Redesigning a minibinder for a plant cystatin

The target is a cystatin domain-containing protein from Magnoliopsida: MAFSASFSRSFSLLVIFSFLSLRFSSALRPGGRSAIPNVKSNTEVQDLGKFCVEKYNQVHDSRLVFSEVVQGERQVVSGMKYYLLIEAKDGDVLKKFDAVVVVQAWRHSKQMLSFSPSTD

The starting design is a minibinder of 67 residues: SLEKIRDLEIILRIVKRNIRLIREEIRRLEREGGSEEEIRELRRTLRDYLEMREYLRRKIERLKAAQ

The site centers on two stretches of the target, R74 to M80 and Q104 to R107. From the binder's first helix, D7 forms a salt bridge with target R74, while I11 and I14 rest against target M80 and V76. From the second, D48, Y49, E51, M52 and Y55 meet the target's V76 to G79 and A105 to R107.

Every structure and effect here comes from prediction, and none from measurement. Each mutant is built from and compared with the reference, the best design so far. Substitutions always refer to the binder.

1. Problem: What do I14→V and V15→L, neighbors in the first helix, do together? Solution: Predicted affinity falls. In the reference, I14 lies against target V76 and V15 just grazes it. One side chain shrinks and the other grows, which may disturb that fit, but the mutant cannot be placed reliably, so its contacts are unknown.

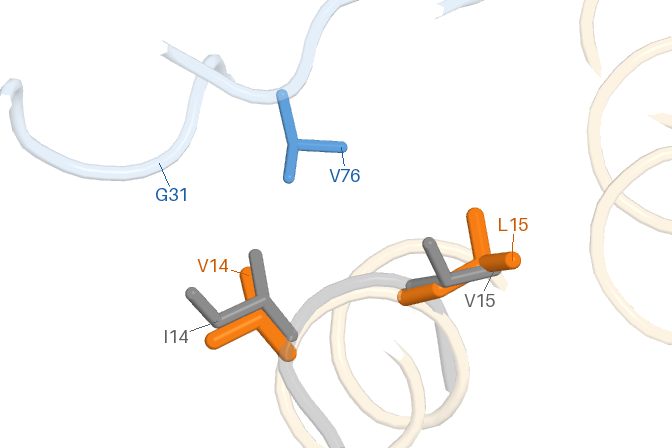
I14→V and V15→L overlaid on the reference pose near target G31 and V76, with old side chains gray, new ones orange and target residues blue. These views use one predicted model apiece and draw its polar contacts as dashes; the text goes by what most predictions agree on, which may be fewer bonds.

2. Problem: How does the binder respond to L21→M and I22→T in the first helix with M52→P in the second? Solution: It is predicted to bind far worse. No dependable pose emerges. L21 and I22 have no lasting target contact in the reference, whereas M52 covers target G79 and W106. Proline lacks the backbone NH that a helix needs, making it the likeliest culprit, though it is not tested alone.

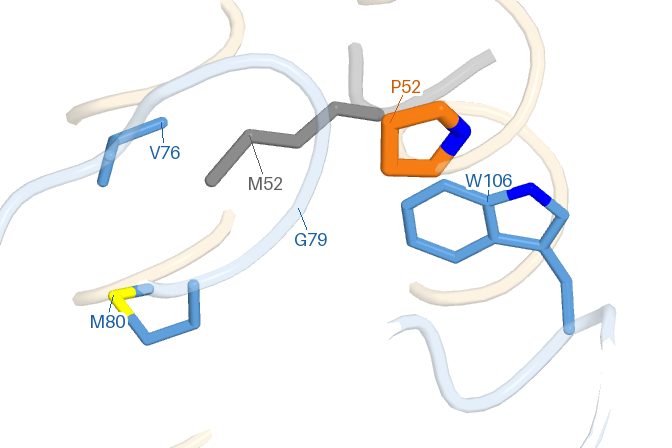
M52→P among target V76, G79, M80 and W106.

3. Problem: What follows from K4→L, D48→E and E51→Q? Solution: Predicted affinity drops. The original K4 and D48 form salt bridges with target E44 and R107, and E51 hydrogen-bonds to target W106. The mutant removes two charges and lengthens the side chain carrying the third. Any of these could matter, and its placement is too uncertain to tell which.

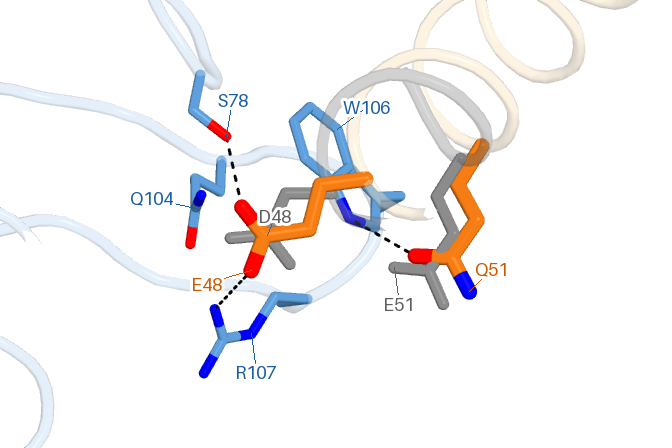
D48→E and E51→Q with target S78, Q104, W106 and R107.

4. Problem: Does E3→A, near the binder's N-terminus, make a difference? Solution: Predicted affinity holds steady. Alanine gives up the hydrogen bond from E3 to target N38 and makes no regular contact in its place, so this bond seems to contribute little. The reference keeps E3.

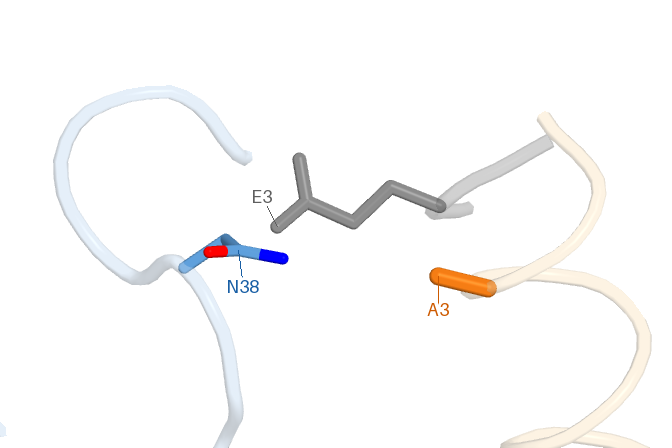
E3→A beside target N38.

5. Problem: What is the effect of L42→W in the second helix? Solution: The mutant is predicted to bind about as well as the reference. Tryptophan reaches target F24, which leucine does not, and binder M52 picks up target S78. Added contact evidently need not bring a net gain, and L42 stays.

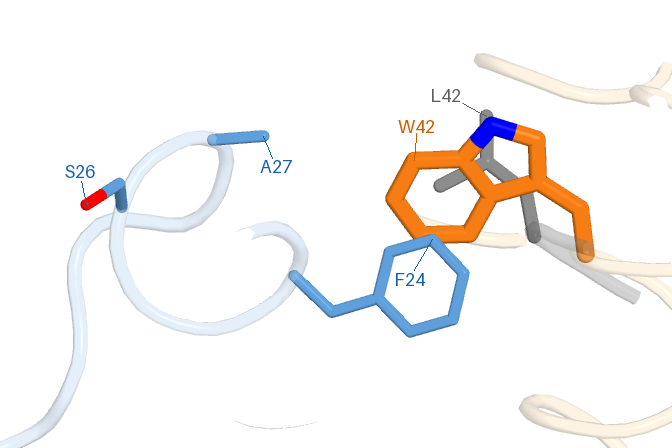
L42→W near target F24, S26 and A27.

6. Problem: How do D7→M, E25→M and M52→I fare as a set? Solution: Predicted affinity falls sharply, and the binding mode is unresolved. Methionine cannot replace the salt bridge from D7 to target R74. Isoleucine branches close to the backbone and may fit target G79 and W106 less well than M52. E25 has no regular target partner, so suspicion rests mainly on the other two.

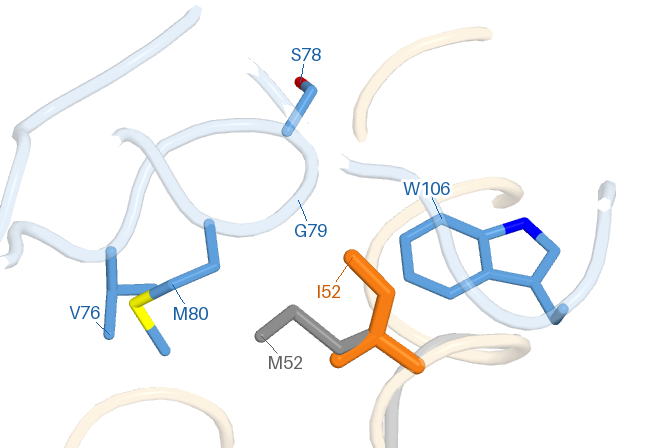
M52→I superimposed on the reference pose, with target V76, S78, G79, M80 and W106.

7. Problem: What happens with I22→L alone? Solution: Predicted affinity is essentially unchanged. The binder shifts, and leucine settles against target F24 and L28, where isoleucine has no stable contact. As with W42, more hydrophobic contact in this region earns nothing evident, and the substitution is not kept.

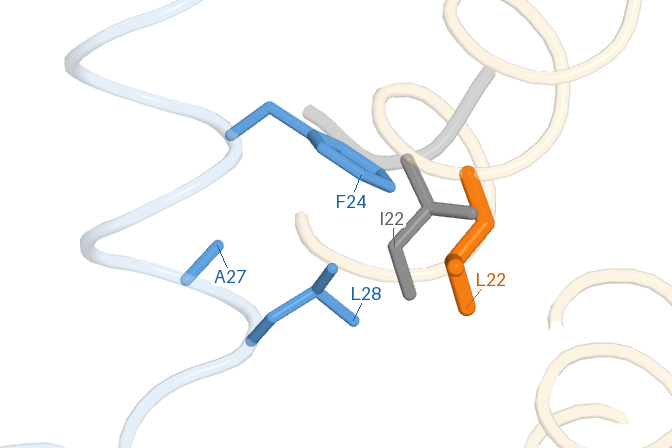
I22→L near target F24, A27 and L28.

8. Problem: What comes of E51→V with Y55→F, a helical turn apart? Solution: The mutant is predicted to bind worse. In the reference, E51 both leans on and hydrogen-bonds to target W106, and Y55 sits against target A105. Valine is shorter and nonpolar, and phenylalanine lacks the hydroxyl. Either could be responsible, since no trustworthy pose is available to separate them.

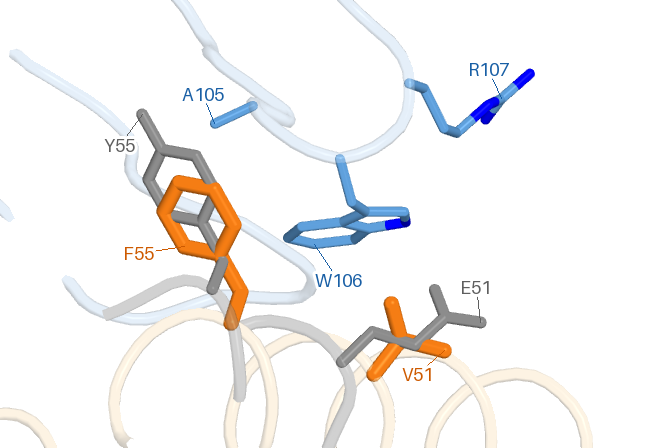
E51→V and Y55→F beside target A105, W106 and R107.

9. Problem: Where do V15→F, E41→F and T45→S leave the design? Solution: Its predicted affinity is much lower. V15 and T45 only brush target V76 and S78, and E41 makes no consistent contact, so lost interactions hardly explain this. The new rings might crowd the interface, but that is a guess, as the complex is not modelled with any certainty.

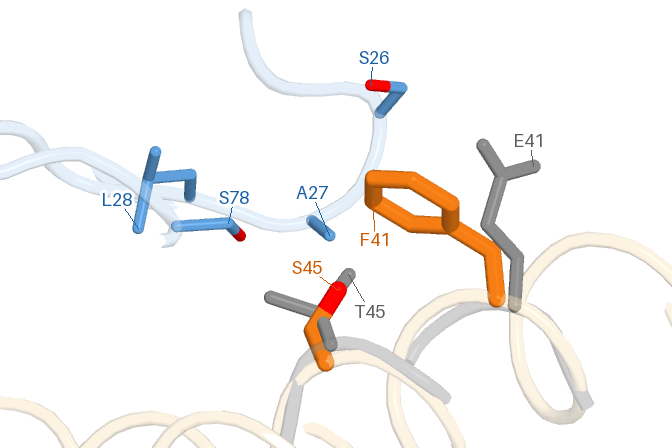
E41→F and T45→S overlaid on the reference pose near target S26, A27, L28 and S78.

10. Problem: What about E41→A, R44→Q and T45→D, clustered in the second helix? Solution: Predicted affinity rises, and this mutant becomes the reference. Positions 41 and 44 stay clear of the target, and D45 skims target S78 as threonine does. The pose moves, and binder E3 and K4 lose their links to target N38 and E44. The contacts do not explain the gain, although removing arginine and adding aspartate may suit a site bearing target R107.

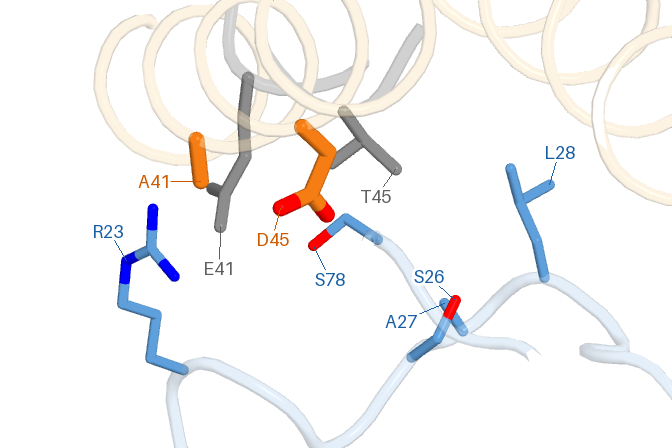
T45→D and E41→A with target R23, S26, A27, L28 and S78.

11. Problem: How does the new reference take I11→Y, M52→I and K59→L? Solution: A steep fall in predicted affinity follows, with no credible docking. K59 by now only grazes target E44, but I11 rests on target M80, where tyrosine may be too large. M52→I again removes the methionine facing target G79 and W106. Its recurrence in large losses is suggestive, though it never appears alone.

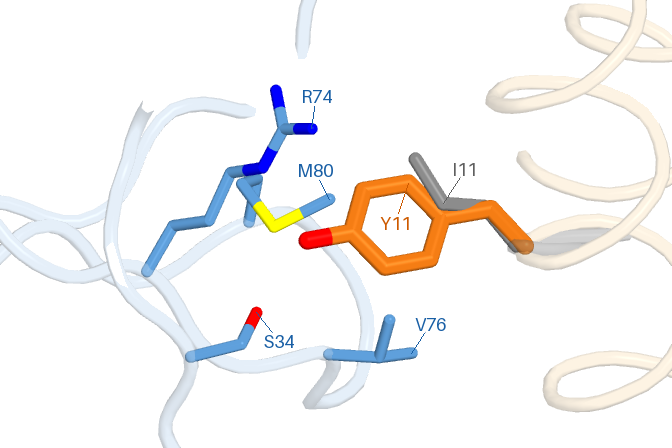
I11→Y superimposed on the reference pose among target S34, R74, V76 and M80.

12. Problem: What results from Q44→M, D45→N and E51→D? Solution: Predicted affinity stays level, and the reference stands. The binder repositions, with M44 still away from the target and N45 hydrogen-bonding to target S78. The shorter D51 keeps touching target W106 but loses its hydrogen bond. The gained and lost bonds may offset each other, or both may matter little.

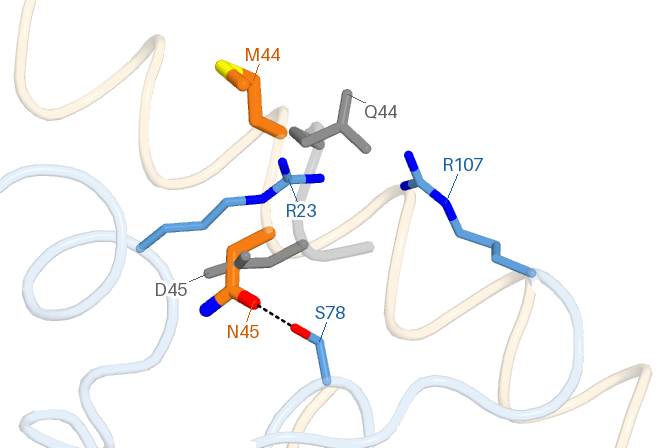
D45→N and Q44→M near target R23, S78 and R107.

13. Problem: What does L21→V do in the first helix? Solution: The mutant is predicted to bind better and takes over as the reference. In the preceding pose, L21 lies against target L28. Valine meets target P30 instead, and binder D45 gains a hydrogen bond to target S78. The smaller side chain may let the binder seat more closely.

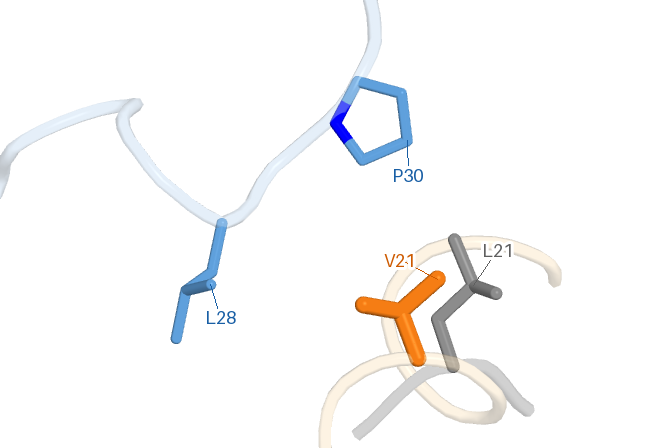
L21→V beside target L28 and P30.

14. Problem: And M52→F on its own? Solution: Predicted affinity goes up, so F52 is carried forward. Phenylalanine keeps methionine's partners, target G79 and W106, and binder I11 adds a contact with target V76. Glycine has no side chain, so a flat ring can plausibly cover its backbone while meeting the tryptophan. Shape rather than hydrophobicity alone would also fit the losses in the proline and isoleucine mutants.

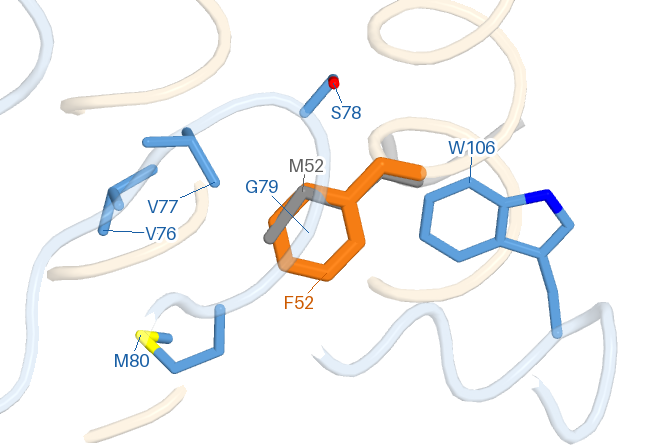
M52→F with target V76 through M80 and W106.

15. Problem: What is the result of pairing I14→V with R17→Q? Solution: Predicted affinity barely moves, and neither is adopted. Valine retains isoleucine's contact with target V76. R17 only brushes target P30 and G31, and glutamine still brushes P30, so there appears to be little at stake in this charge.

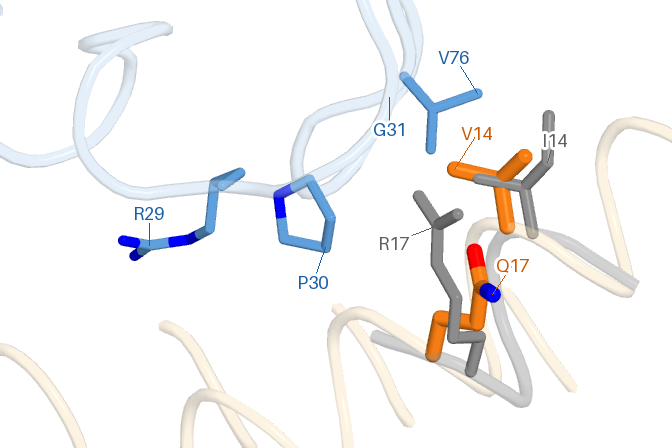
I14→V and R17→Q near target R29, P30, G31 and V76.

16. Problem: What does I14→V do without a partner? Solution: This mutant is predicted to bind much like the reference, which keeps I14. Either side chain reaches target V76, so the extra carbon seems dispensable. That points toward V15→L as the trouble in the first mutant, although the reference has changed since then.

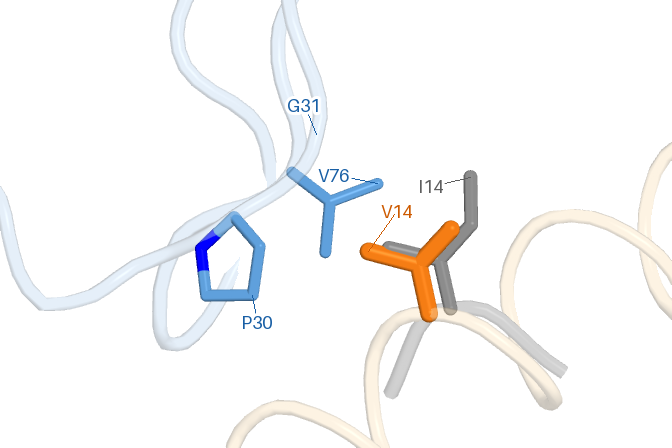
I14→V beside target P30, G31 and V76.

17. Problem: How do two aspartates in the first helix, L8→D and I22→D, affect the design? Solution: Predicted affinity climbs, giving a new reference. Neither original residue holds the target, nor does D8. D22, however, forms a salt bridge with target R29, and binder N18 now lies against that arginine too. Charge pairing, which neither leucine nor threonine offers here, is the likely benefit, though D8 may contribute.

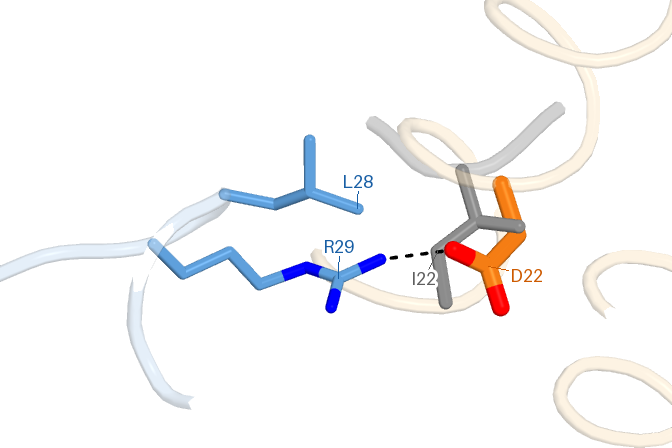
I22→D near target L28 and R29.

18. Problem: What do V15→M, Y49→F and E51→M do together? Solution: The mutant is predicted to bind far worse and is set aside. M15, like valine, scarcely reaches target V76. F49 keeps target V77 and S78 and adds R29, but cannot make tyrosine's hydrogen bond to the V77 backbone. M51 touches target W106 without hydrogen-bonding to it. Elsewhere, binder I11 loses target V76 and binder D48 its bond to target Q104, while binder E3, I14 and D48 gain target N38, G31 and S78. The lost hydrogen bonds probably outweigh these additions, but no substitution is isolated.

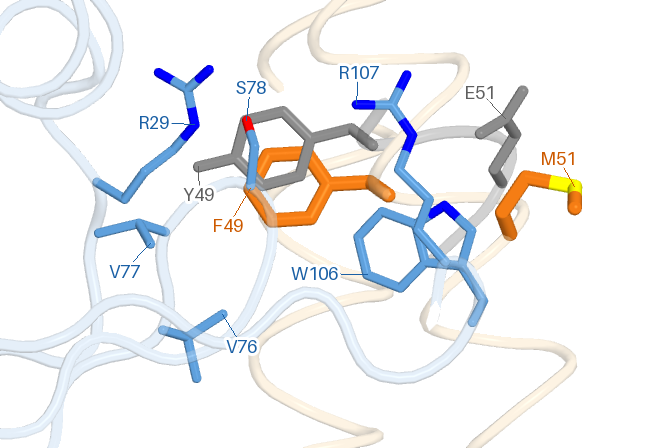
Y49→F and E51→M with target R29, V76, V77, S78, W106 and R107.

The best design is mutant 17, which carries L8→D, L21→V, I22→D, E41→A, R44→Q, T45→D and M52→F. It is predicted to bind far better than the start, with a confidently modelled interface. Its sequence is: SLEKIRDDEIILRIVKRNIRVDREEIRRLEREGGSEEEIRALRQDLRDYLEFREYLRRKIERLKAAQ

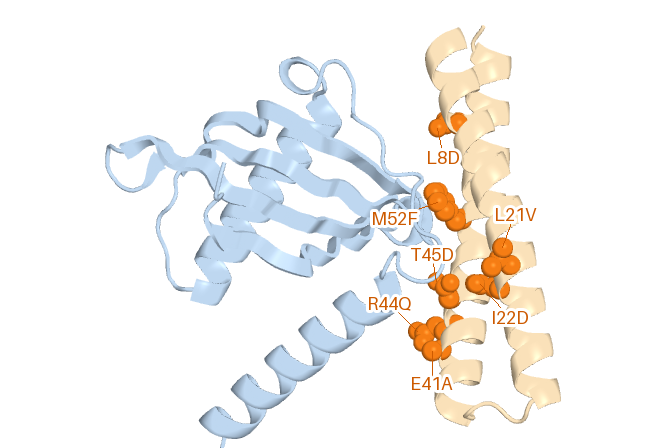
The whole final complex, with the target pale blue, the binder pale orange and side chains that differ from the start as orange spheres.

For this target, the predictions favor a hydrophobic center bordered by acidic residues. In the center, binder I11 covers target V76 and M80, and isoleucine or valine at 14 meets target V76. Phenylalanine at 52 suits target G79 and W106, with binder Y55 against target A105 and W106. At 21, valine is preferred to leucine.

Around that center, the favored design pairs acids with the target's arginines: D7 with R74, D22 with R29, and D48 with R23 and R107. Hydrogen bonds run from binder N18, D45, D48 and E51 to target R29, S78, Q104 and W106, respectively, and from Y49 to the target's V77 backbone.

The predictions argue against proline or isoleucine at 52, larger residues at 11 or 15, and nonpolar replacements for D7, Y49 or E51, though all these warnings come from combined substitutions. Extra hydrophobic contact with target F24 brings no predicted gain, and the bond to target N38 appears expendable.